The starting design was a nanobody (VHH) modelled against a DUF2442 domain-containing protein from Bacillales.

Target sequence: MREILKARPLPILDGWLICEFDNGEKRLVDIKPSMEGVLEKLHNPEEFKKVYIDKDAGTVAWPEDLHIDPDTLYSRGIEIKEVEILSKSYNELKQSDEWKDIV

Starting nanobody: QVQLQESGGGLVQPGGSLRLSCAASGFYSGPARDSWVRQAPGEGREWVSSIIYVLDLTYYADSVKGRFTIARDNVKNTLYLLMDSLKSDDTAVYYCAKSSLPNKDPLGPDYWGQGTQVTVSS

Predicted structure:
Amino acid sequence: MREILKARPLPILDGWLICEFDNGEKRLVDIKPSMEGVLEKLHNPEEFKKVYIDKDAGTVAWPEDLHIDPDTLYSRGIEIKEVEILSKSYNELKQSDEWKDIV
Amino acid sequence: QVQLQESGGGLVQPGGSLRLSCAASGFYSGPARDSWVRQAPGEGREWVSSIIYVLDLTYYADSVKGRFTIARDNVKNTLYLLMDSLKSDDTAVYYCAKSSLPNKDPLGPDYWGQGTQVTVSS
Repeated sequence: MREILKARPLPILDGWLICEFDNGEKRLVDIKPSMEGVLEKLHNPEEFKKVYIDKDAGTVAWPEDLHIDPDTLYSRGIEIKEVEILSKSYNELKQSDEWKDIV
Repeated sequence: QVQLQESGGGLVQPGGSLRLSCAASGFYSGPARDSWVRQAPGEGREWVSSIIYVLDLTYYADSVKGRFTIARDNVKNTLYLLMDSLKSDDTAVYYCAKSSLPNKDPLGPDYWGQGTQVTVSS
């Protein structure tokens, strides 16, 4: 039932995306378990970086109409919340332009 | 399983500097929150600093902001705390901590190190 609205590859972890879902949550998702069959080419970072959002399917896609079920990615994903309670400067960073570039 | 070992503690004068290291062993390749937590004699544990390396995010307690710098060397699997302008109030055992969930409370991590003593005295 979840839809993915935005996604970007993580720059440091091969095969991972940061995804924003239609409920406002951001999750870090390991795509490597899905890289079998026609998706095996995604082990190549040059192919993986071609990820885009298929608005009709409401999920991530790669060229040649390769999709992954968004509910699978939601369930697998690690929710990230900015934990304000640890630091005042964390809250200030959360409002900065630098954070917006990740999502 | 992950094992954490701190080093670099010692005795230093007020205004001095130290670099703490935390070497990790074992396999973990996903996102994580790495933290430094300290405990002064007779006190509870106090969060000092955290890094979520894969998001390039760093956080500091107000008491250390501007004086301490957290950093991570992913190739060496080592976490650092660069401490400058040390004060007597910074005297504590410093622990590194690691959680596999970036949002997990740094005072309740998945793994703790054994601690390294930092003593600031004139």

All structures and changes in binding described here were computed, not measured. Numbering runs sequentially along each chain, without an antibody scheme.

The nanobody rested all three binding loops on a largely hydrophobic surface. In CDR1, Pro31 lay against target Leu13, Trp16 and Leu28. In CDR2, Tyr53 met target Ile12, Val54 met target Leu13, Leu55 reached target Leu28 and Trp99, and Tyr59 touched target Ser87. In CDR3, Leu101 and Pro102 shared target Ile78, while Asn103 touched target Val83 and hydrogen-bonded to the backbone of target Glu79.

## Candidate 1: Gly30Met

Gly30 in CDR1 only grazed target Leu13 and Trp16. There was reason to expect that Gly30Met made binding much weaker. The variant could not be placed reliably on the target. Methionine may have needed more room than was available, or disfavored a backbone shape open to glycine.

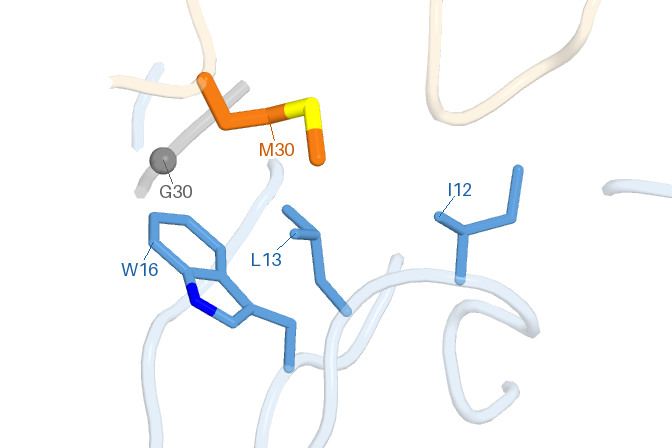
Gly30Met is overlaid on the earlier pose, with the old residue gray, the new one orange, and target Ile12, Leu13 and Trp16 blue. Dashes in these pictures mark polar contacts in a single prediction; the text follows the consensus of the predictions, so the two can differ.

## Candidate 2: Tyr53Lys/Tyr59Ile/Asn103Thr

The two tyrosines had touched target Ile12 and Ser87, and the asparagine target Glu79 and Val83. This combination was worth a look because it severely impaired predicted binding. No dependable pose emerged, and with three contact residues changed together, none could be singled out.

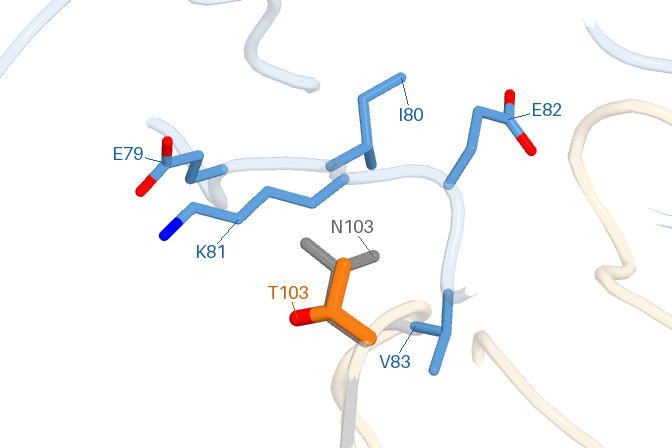
Asn103Thr is overlaid on the earlier pose beside target Glu79 through Val83.

## Candidate 3: Tyr53Pro/Pro102Arg/Pro106Leu

Binder Tyr53 had rested on target Ile12 and binder Pro102 on target Ile78, while Pro106 in CDR3 had no regular partner. Predicted engagement of the target intensified, and this variant replaced the starting design as the baseline.

In a shifted pose, binder Arg102 kept the Ile78 contact and hydrogen-bonded to the backbone of target Arg76. The binder's Pro53 only brushed target Ile12, its Leu106 found no lasting contact, and its Asn103 lost the bond to target Glu79. Removing two prolines may have let CDR3 settle differently, but this comparison did not separate the edits.

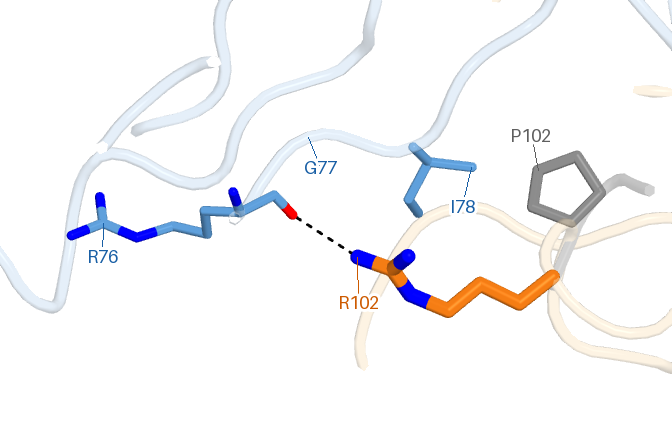
Pro102Arg is shown near target Arg76, Gly77 and Ile78, with the old binder laid onto the new pose.

## Candidate 4: Arg102Thr

The edit removed the CDR3 arginine that bonded to target Arg76 and leaned on target Ile78. So, the variant versus the baseline: they were predicted to bind about equally, and the arginine stayed. Threonine kept the Ile78 contact but lost the hydrogen bond. Binder Leu55 gained contact with target Trp99, which may have compensated.

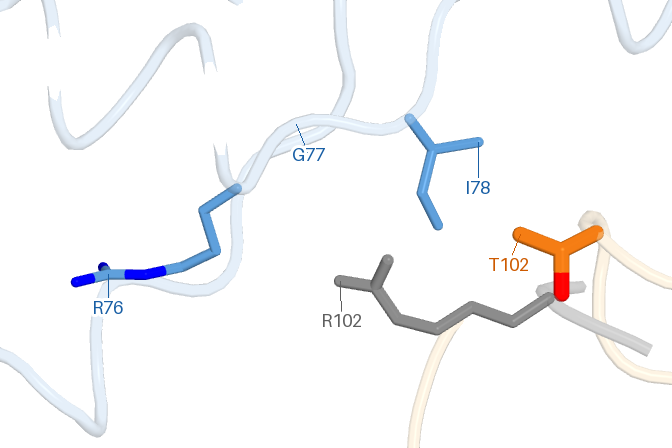
Arg102Thr is shown with target Arg76, Gly77 and Ile78.

## Candidate 5: Pro53Tyr

This edit restored tyrosine where the CDR2 proline had skimmed target Ile12. There was reason to expect that binding became neither stronger nor weaker, so the baseline stood. The pose moved, with tyrosine against Ile12 and binder Leu55 against target Leu28. The added contact apparently brought no net benefit.

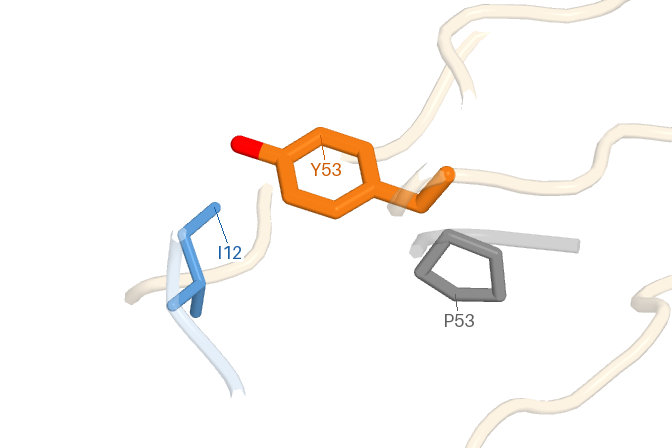
Pro53Tyr is shown beside target Ile12.

## Candidate 6: Asp56Tyr/Leu57His/Arg102Phe

Asp56 and Leu57 in CDR2 had no consistent target contacts, whereas Arg102 in CDR3 held target Arg76 and Ile78. The trio merited attention because it sharply reduced predicted binding. No reliable pose was found. Since threonine had been tolerated at binder position 102, losing arginine alone seemed an insufficient explanation. Any of the three new rings might have fitted poorly.

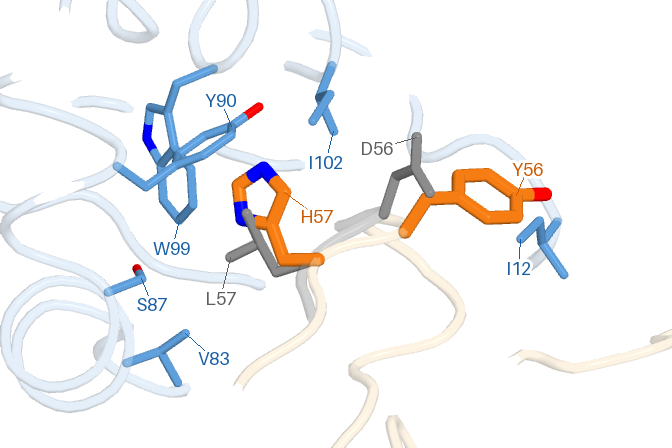
Asp56Tyr/Leu57His is overlaid on the earlier pose among target residues including Ile12, Val83, Ser87 and Trp99.

## Candidate 7: Leu55Val

In the baseline, Leu55 of CDR2 sat against target Ile80. Modelled engagement by the Leu55Val variant waned. The pose shifted, and valine made only glancing contact with target Leu28 and Ile80. Both side chains are hydrophobic, so the likely difference was leucine's longer reach.

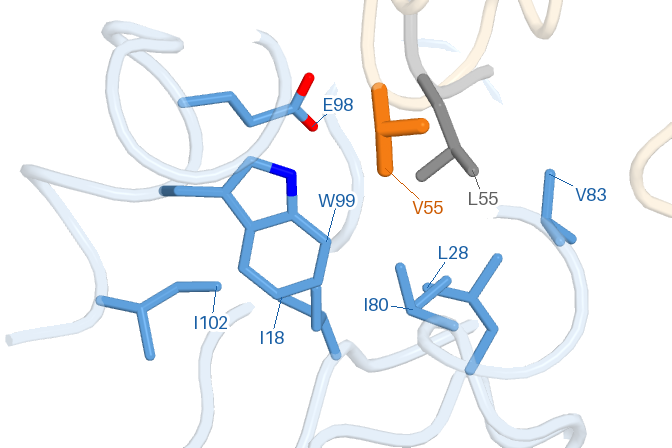
Leu55Val is shown among target residues including Leu28, Ile80, Val83 and Trp99.

## Candidate 8: Pro31Glu/Ile52Thr/Leu101Ile

Binder Pro31 had nestled among target Leu13, Trp16, Leu28 and Ile78. Binder Ile52 had no stable contact, and binder Leu101 grazed target Leu28 and Ile78. Set against the baseline, the variant was predicted to bind far more weakly. It had no trustworthy pose. Putting charged glutamate into a hydrophobic patch was a plausible cause, although the other edits could have contributed.

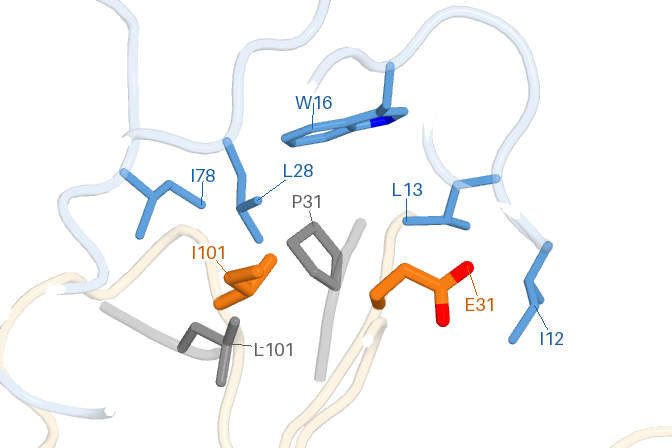
Pro31Glu/Leu101Ile is overlaid on the earlier pose with target Ile12, Leu13, Trp16, Leu28 and Ile78.

## Candidate 9: Pro53Glu

Glutamate replaced the CDR2 proline that lightly touched target Ile12. Binding was expected to remain about the same, and proline was kept. Glutamate lay against Ile12, presumably through its methylene groups. With proline, tyrosine and glutamate faring alike, the position appeared permissive in this baseline.

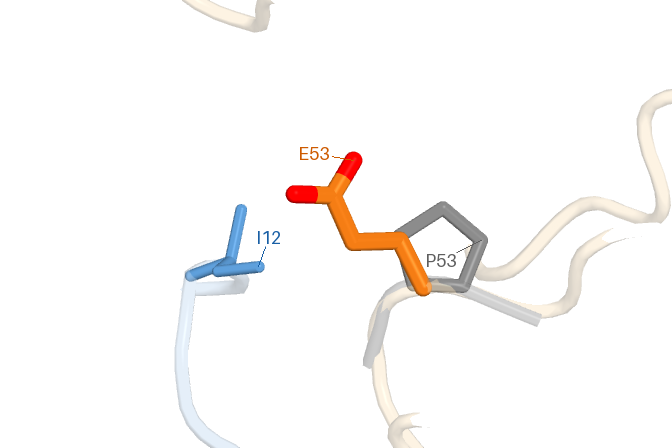
Pro53Glu is shown beside target Ile12.

## Candidate 10: Leu107Trp

Leu107 in CDR3 had made no sustained contact with the target. Leu107Trp was worth a look because it greatly improved predicted binding, and it became the baseline.

Tryptophan lay against target Leu93 and Trp99, and the pose shifted. Binder Arg33 gained a hydrogen bond to target Ser87, and both it and framework Trp47 met target Tyr90. The broad indole ring probably reached a hydrophobic patch that leucine could not, favoring an orientation that brought other residues into play.

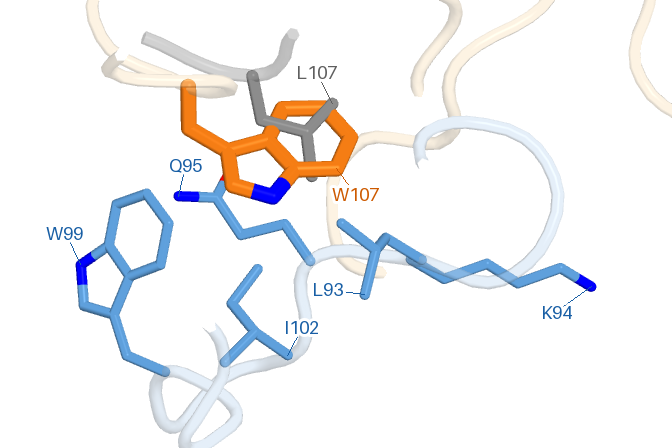
Leu107Trp is shown near target Leu93, Lys94 and Trp99, with the old binder laid onto the new pose.

## Candidate 11: Arg102Thr

In the new baseline, binder Arg102 still bonded to the backbone of target Arg76 and touched target Ile78. Predicted engagement by the threonine variant fell steeply.

Threonine again kept only the Ile78 contact. This time the binder's Arg33, Leu57 and Tyr59 also lost their respective links to target Ser87, Glu84 and Lys88, although Tyr59 gained target Tyr90. Arginine may have steadied this particular pose, which would explain why a previously neutral edit became costly.

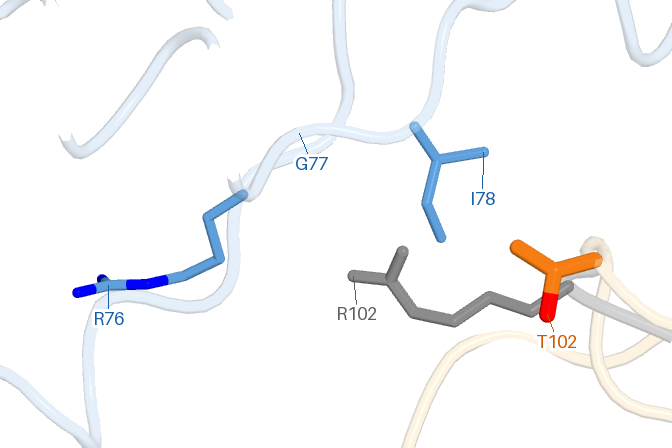
Arg102Thr is shown against target Arg76, Gly77 and Ile78.

## Candidate 12: Trp107Tyr

Another aromatic residue replaced the CDR3 tryptophan that lay on target Leu93 and Trp99. So, the variant versus the baseline: its computed binding was far weaker.

Tyrosine found no lasting partner. As the pose moved, the binder's Arg33, Trp47 and Leu55 lost their respective links to target Ser87, Asn91 and Leu28, despite gains elsewhere at target Ile78 and Leu86. Aromatic character alone seemed insufficient without tryptophan's larger surface.

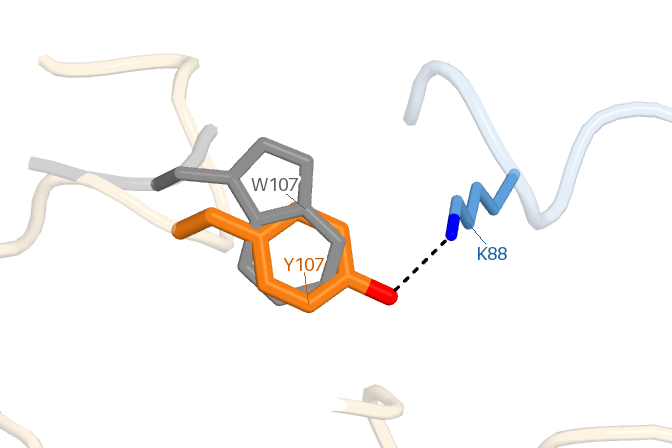
Trp107Tyr is shown with target Lys88, with the old binder laid onto the new pose.

## Candidate 13: Pro53Tyr

Binder Pro53 still only brushed target Ile12 when tyrosine was tried again. There was reason to expect that the edit now made binding much weaker.

Tyrosine pressed against Ile12, but the pose shifted, and the binder's Arg33, Leu57 and Tyr59 lost their links to target Ser87, Glu84 and Lys88. The ring tolerated earlier seemed incompatible with the orientation adopted around binder Trp107.

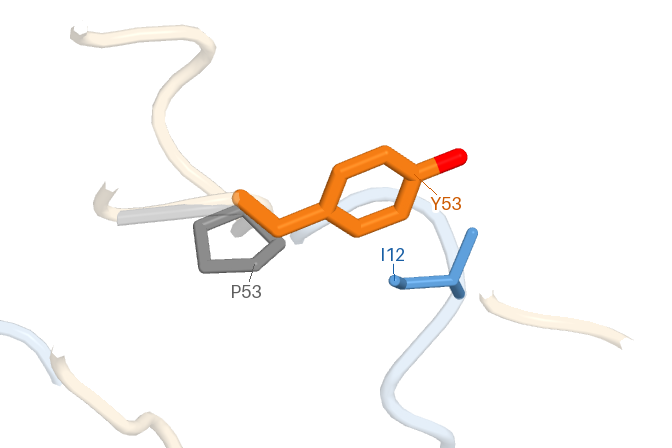
Pro53Tyr is shown beside target Ile12, with the old binder laid onto the new pose.

## Candidate 14: Tyr28Phe/Leu57Arg/Trp107Leu

Binder Tyr28 had no regular contact, binder Leu57 rested on target Glu84, and binder Trp107 covered target Leu93 and Trp99. The combination was instructive because it greatly impaired predicted binding. No convincing pose remained. Undoing the tryptophan edit probably contributed, but its share could not be separated from the others.

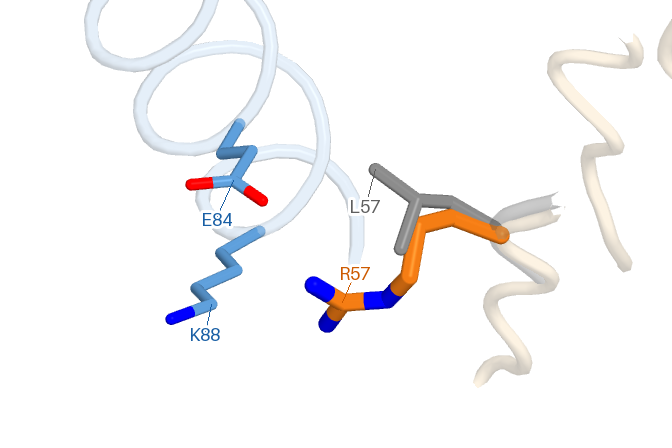
Leu57Arg is overlaid on the earlier pose near target Glu84 and Lys88.

## Candidate 15: Val54Tyr

Val54 in CDR2 had fitted against target Ile12 and Leu13. Modelled engagement by the Val54Tyr variant waned dramatically. Its placement was too uncertain to assign contacts, but a long phenolic side chain may have crowded a site suited to compact valine.

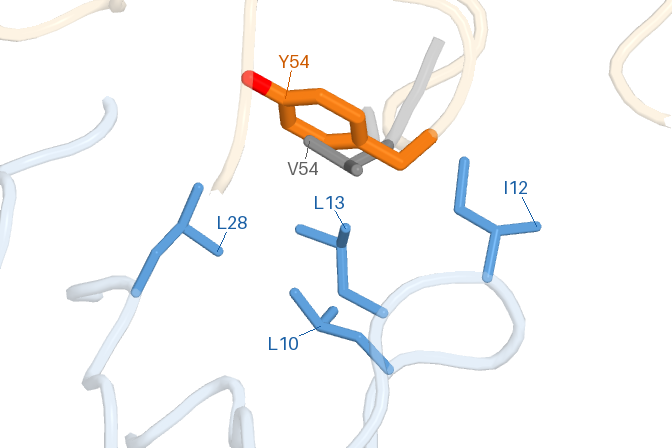
Val54Tyr is overlaid on the earlier pose with target Leu10, Ile12, Leu13 and Leu28.

## Candidate 16: Pro31Lys/Arg33Ser/Leu106Val

Binder Pro31 had touched target Leu13, Trp16 and Leu28, binder Arg33 held target Ser87 and Tyr90, and binder Leu106 now lay on target Tyr90 and Leu93. Compared with the baseline, the variant was predicted to bind much more weakly. No reliable pose emerged. As in candidate 8, a charge at binder position 31 was suspect, but again it came with other edits.

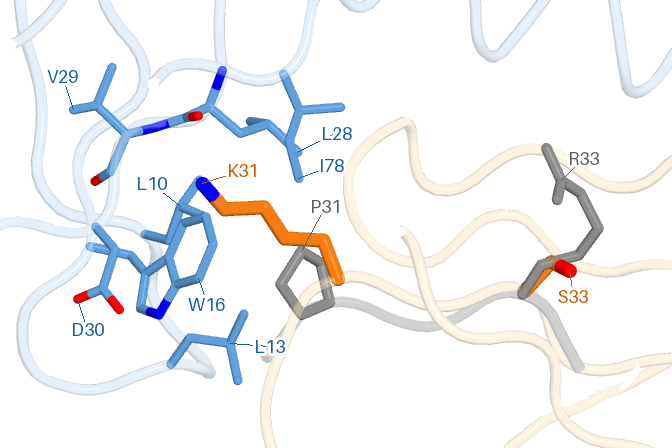
Pro31Lys/Arg33Ser is overlaid on the earlier pose near target residues including Leu13, Trp16 and Leu28.

## Candidate 17: Leu57Arg

This edit changed only the CDR2 leucine resting on target Glu84. There was reason to expect that it made binding far weaker. Although arginine can pair with glutamate, the variant had no dependable pose. Leucine may have fitted against the nonpolar part of Glu84, in a space unsuited to a longer, charged group.

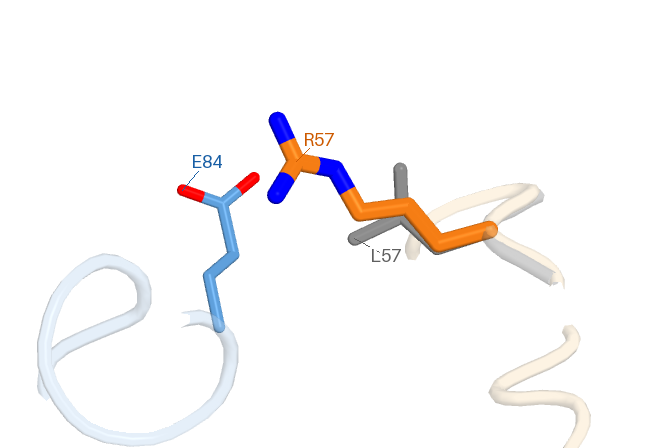
Leu57Arg is overlaid on the earlier pose beside target Glu84.

## What the predictions favored

Candidate 10 was the best design overall, with far stronger predicted binding than the start and a confidently modelled interface. It carried Tyr53Pro/Pro102Arg/Pro106Leu/Leu107Trp.

Final nanobody: QVQLQESGGGLVQPGGSLRLSCAASGFYSGPARDSWVRQAPGEGREWVSSIIPVLDLTYYADSVKGRFTIARDNVKNTLYLLMDSLKSDDTAVYYCAKSSLRNKDLWGPDYWGQGTQVTVSS

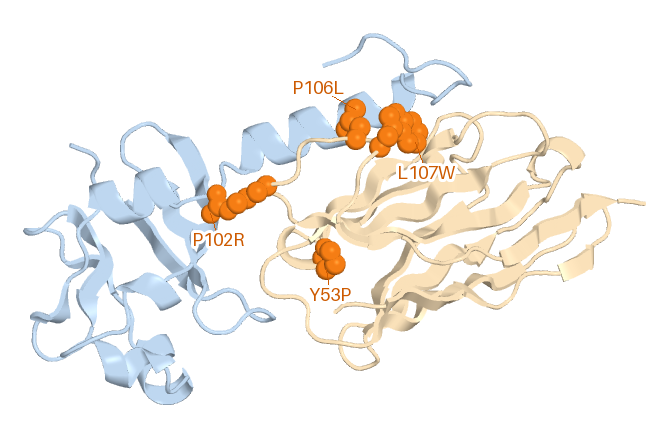
The whole final complex is shown with the target pale blue, the binder pale orange, and side chains that differ from the start as orange spheres.

The predictions favored hydrophobic side chains of well-matched size. The clearest case was binder Trp107 against target Leu93 and Trp99, where neither leucine nor tyrosine sufficed. Around target Ile12, Leu13, Trp16 and Leu28, the binder used compact Pro31 and Val54. Its Leu55 reached target Leu28 and Ile80, and its Leu57 met target Glu84. Binder Leu101 and Leu106 extended the packing, though neither was varied alone.

Polar contacts complemented this surface. The best supported was binder Arg102, bonded to the backbone of target Arg76. The final model also had hydrogen bonds from binder Arg33 and Asp62 to target Ser87 and Asn91, and salt bridges from binder Glu46 and Lys104 to target Lys94 and Glu82, respectively, none tested individually.

The predictions argued against bulk at binder positions 30 and 54, a shorter side chain at 55, arginine at 57 and, less certainly, charge at 31. Once Trp107 was present, they also favored proline over tyrosine at 53 and arginine over threonine at 102, so tolerance seen in one pose did not carry over to the next.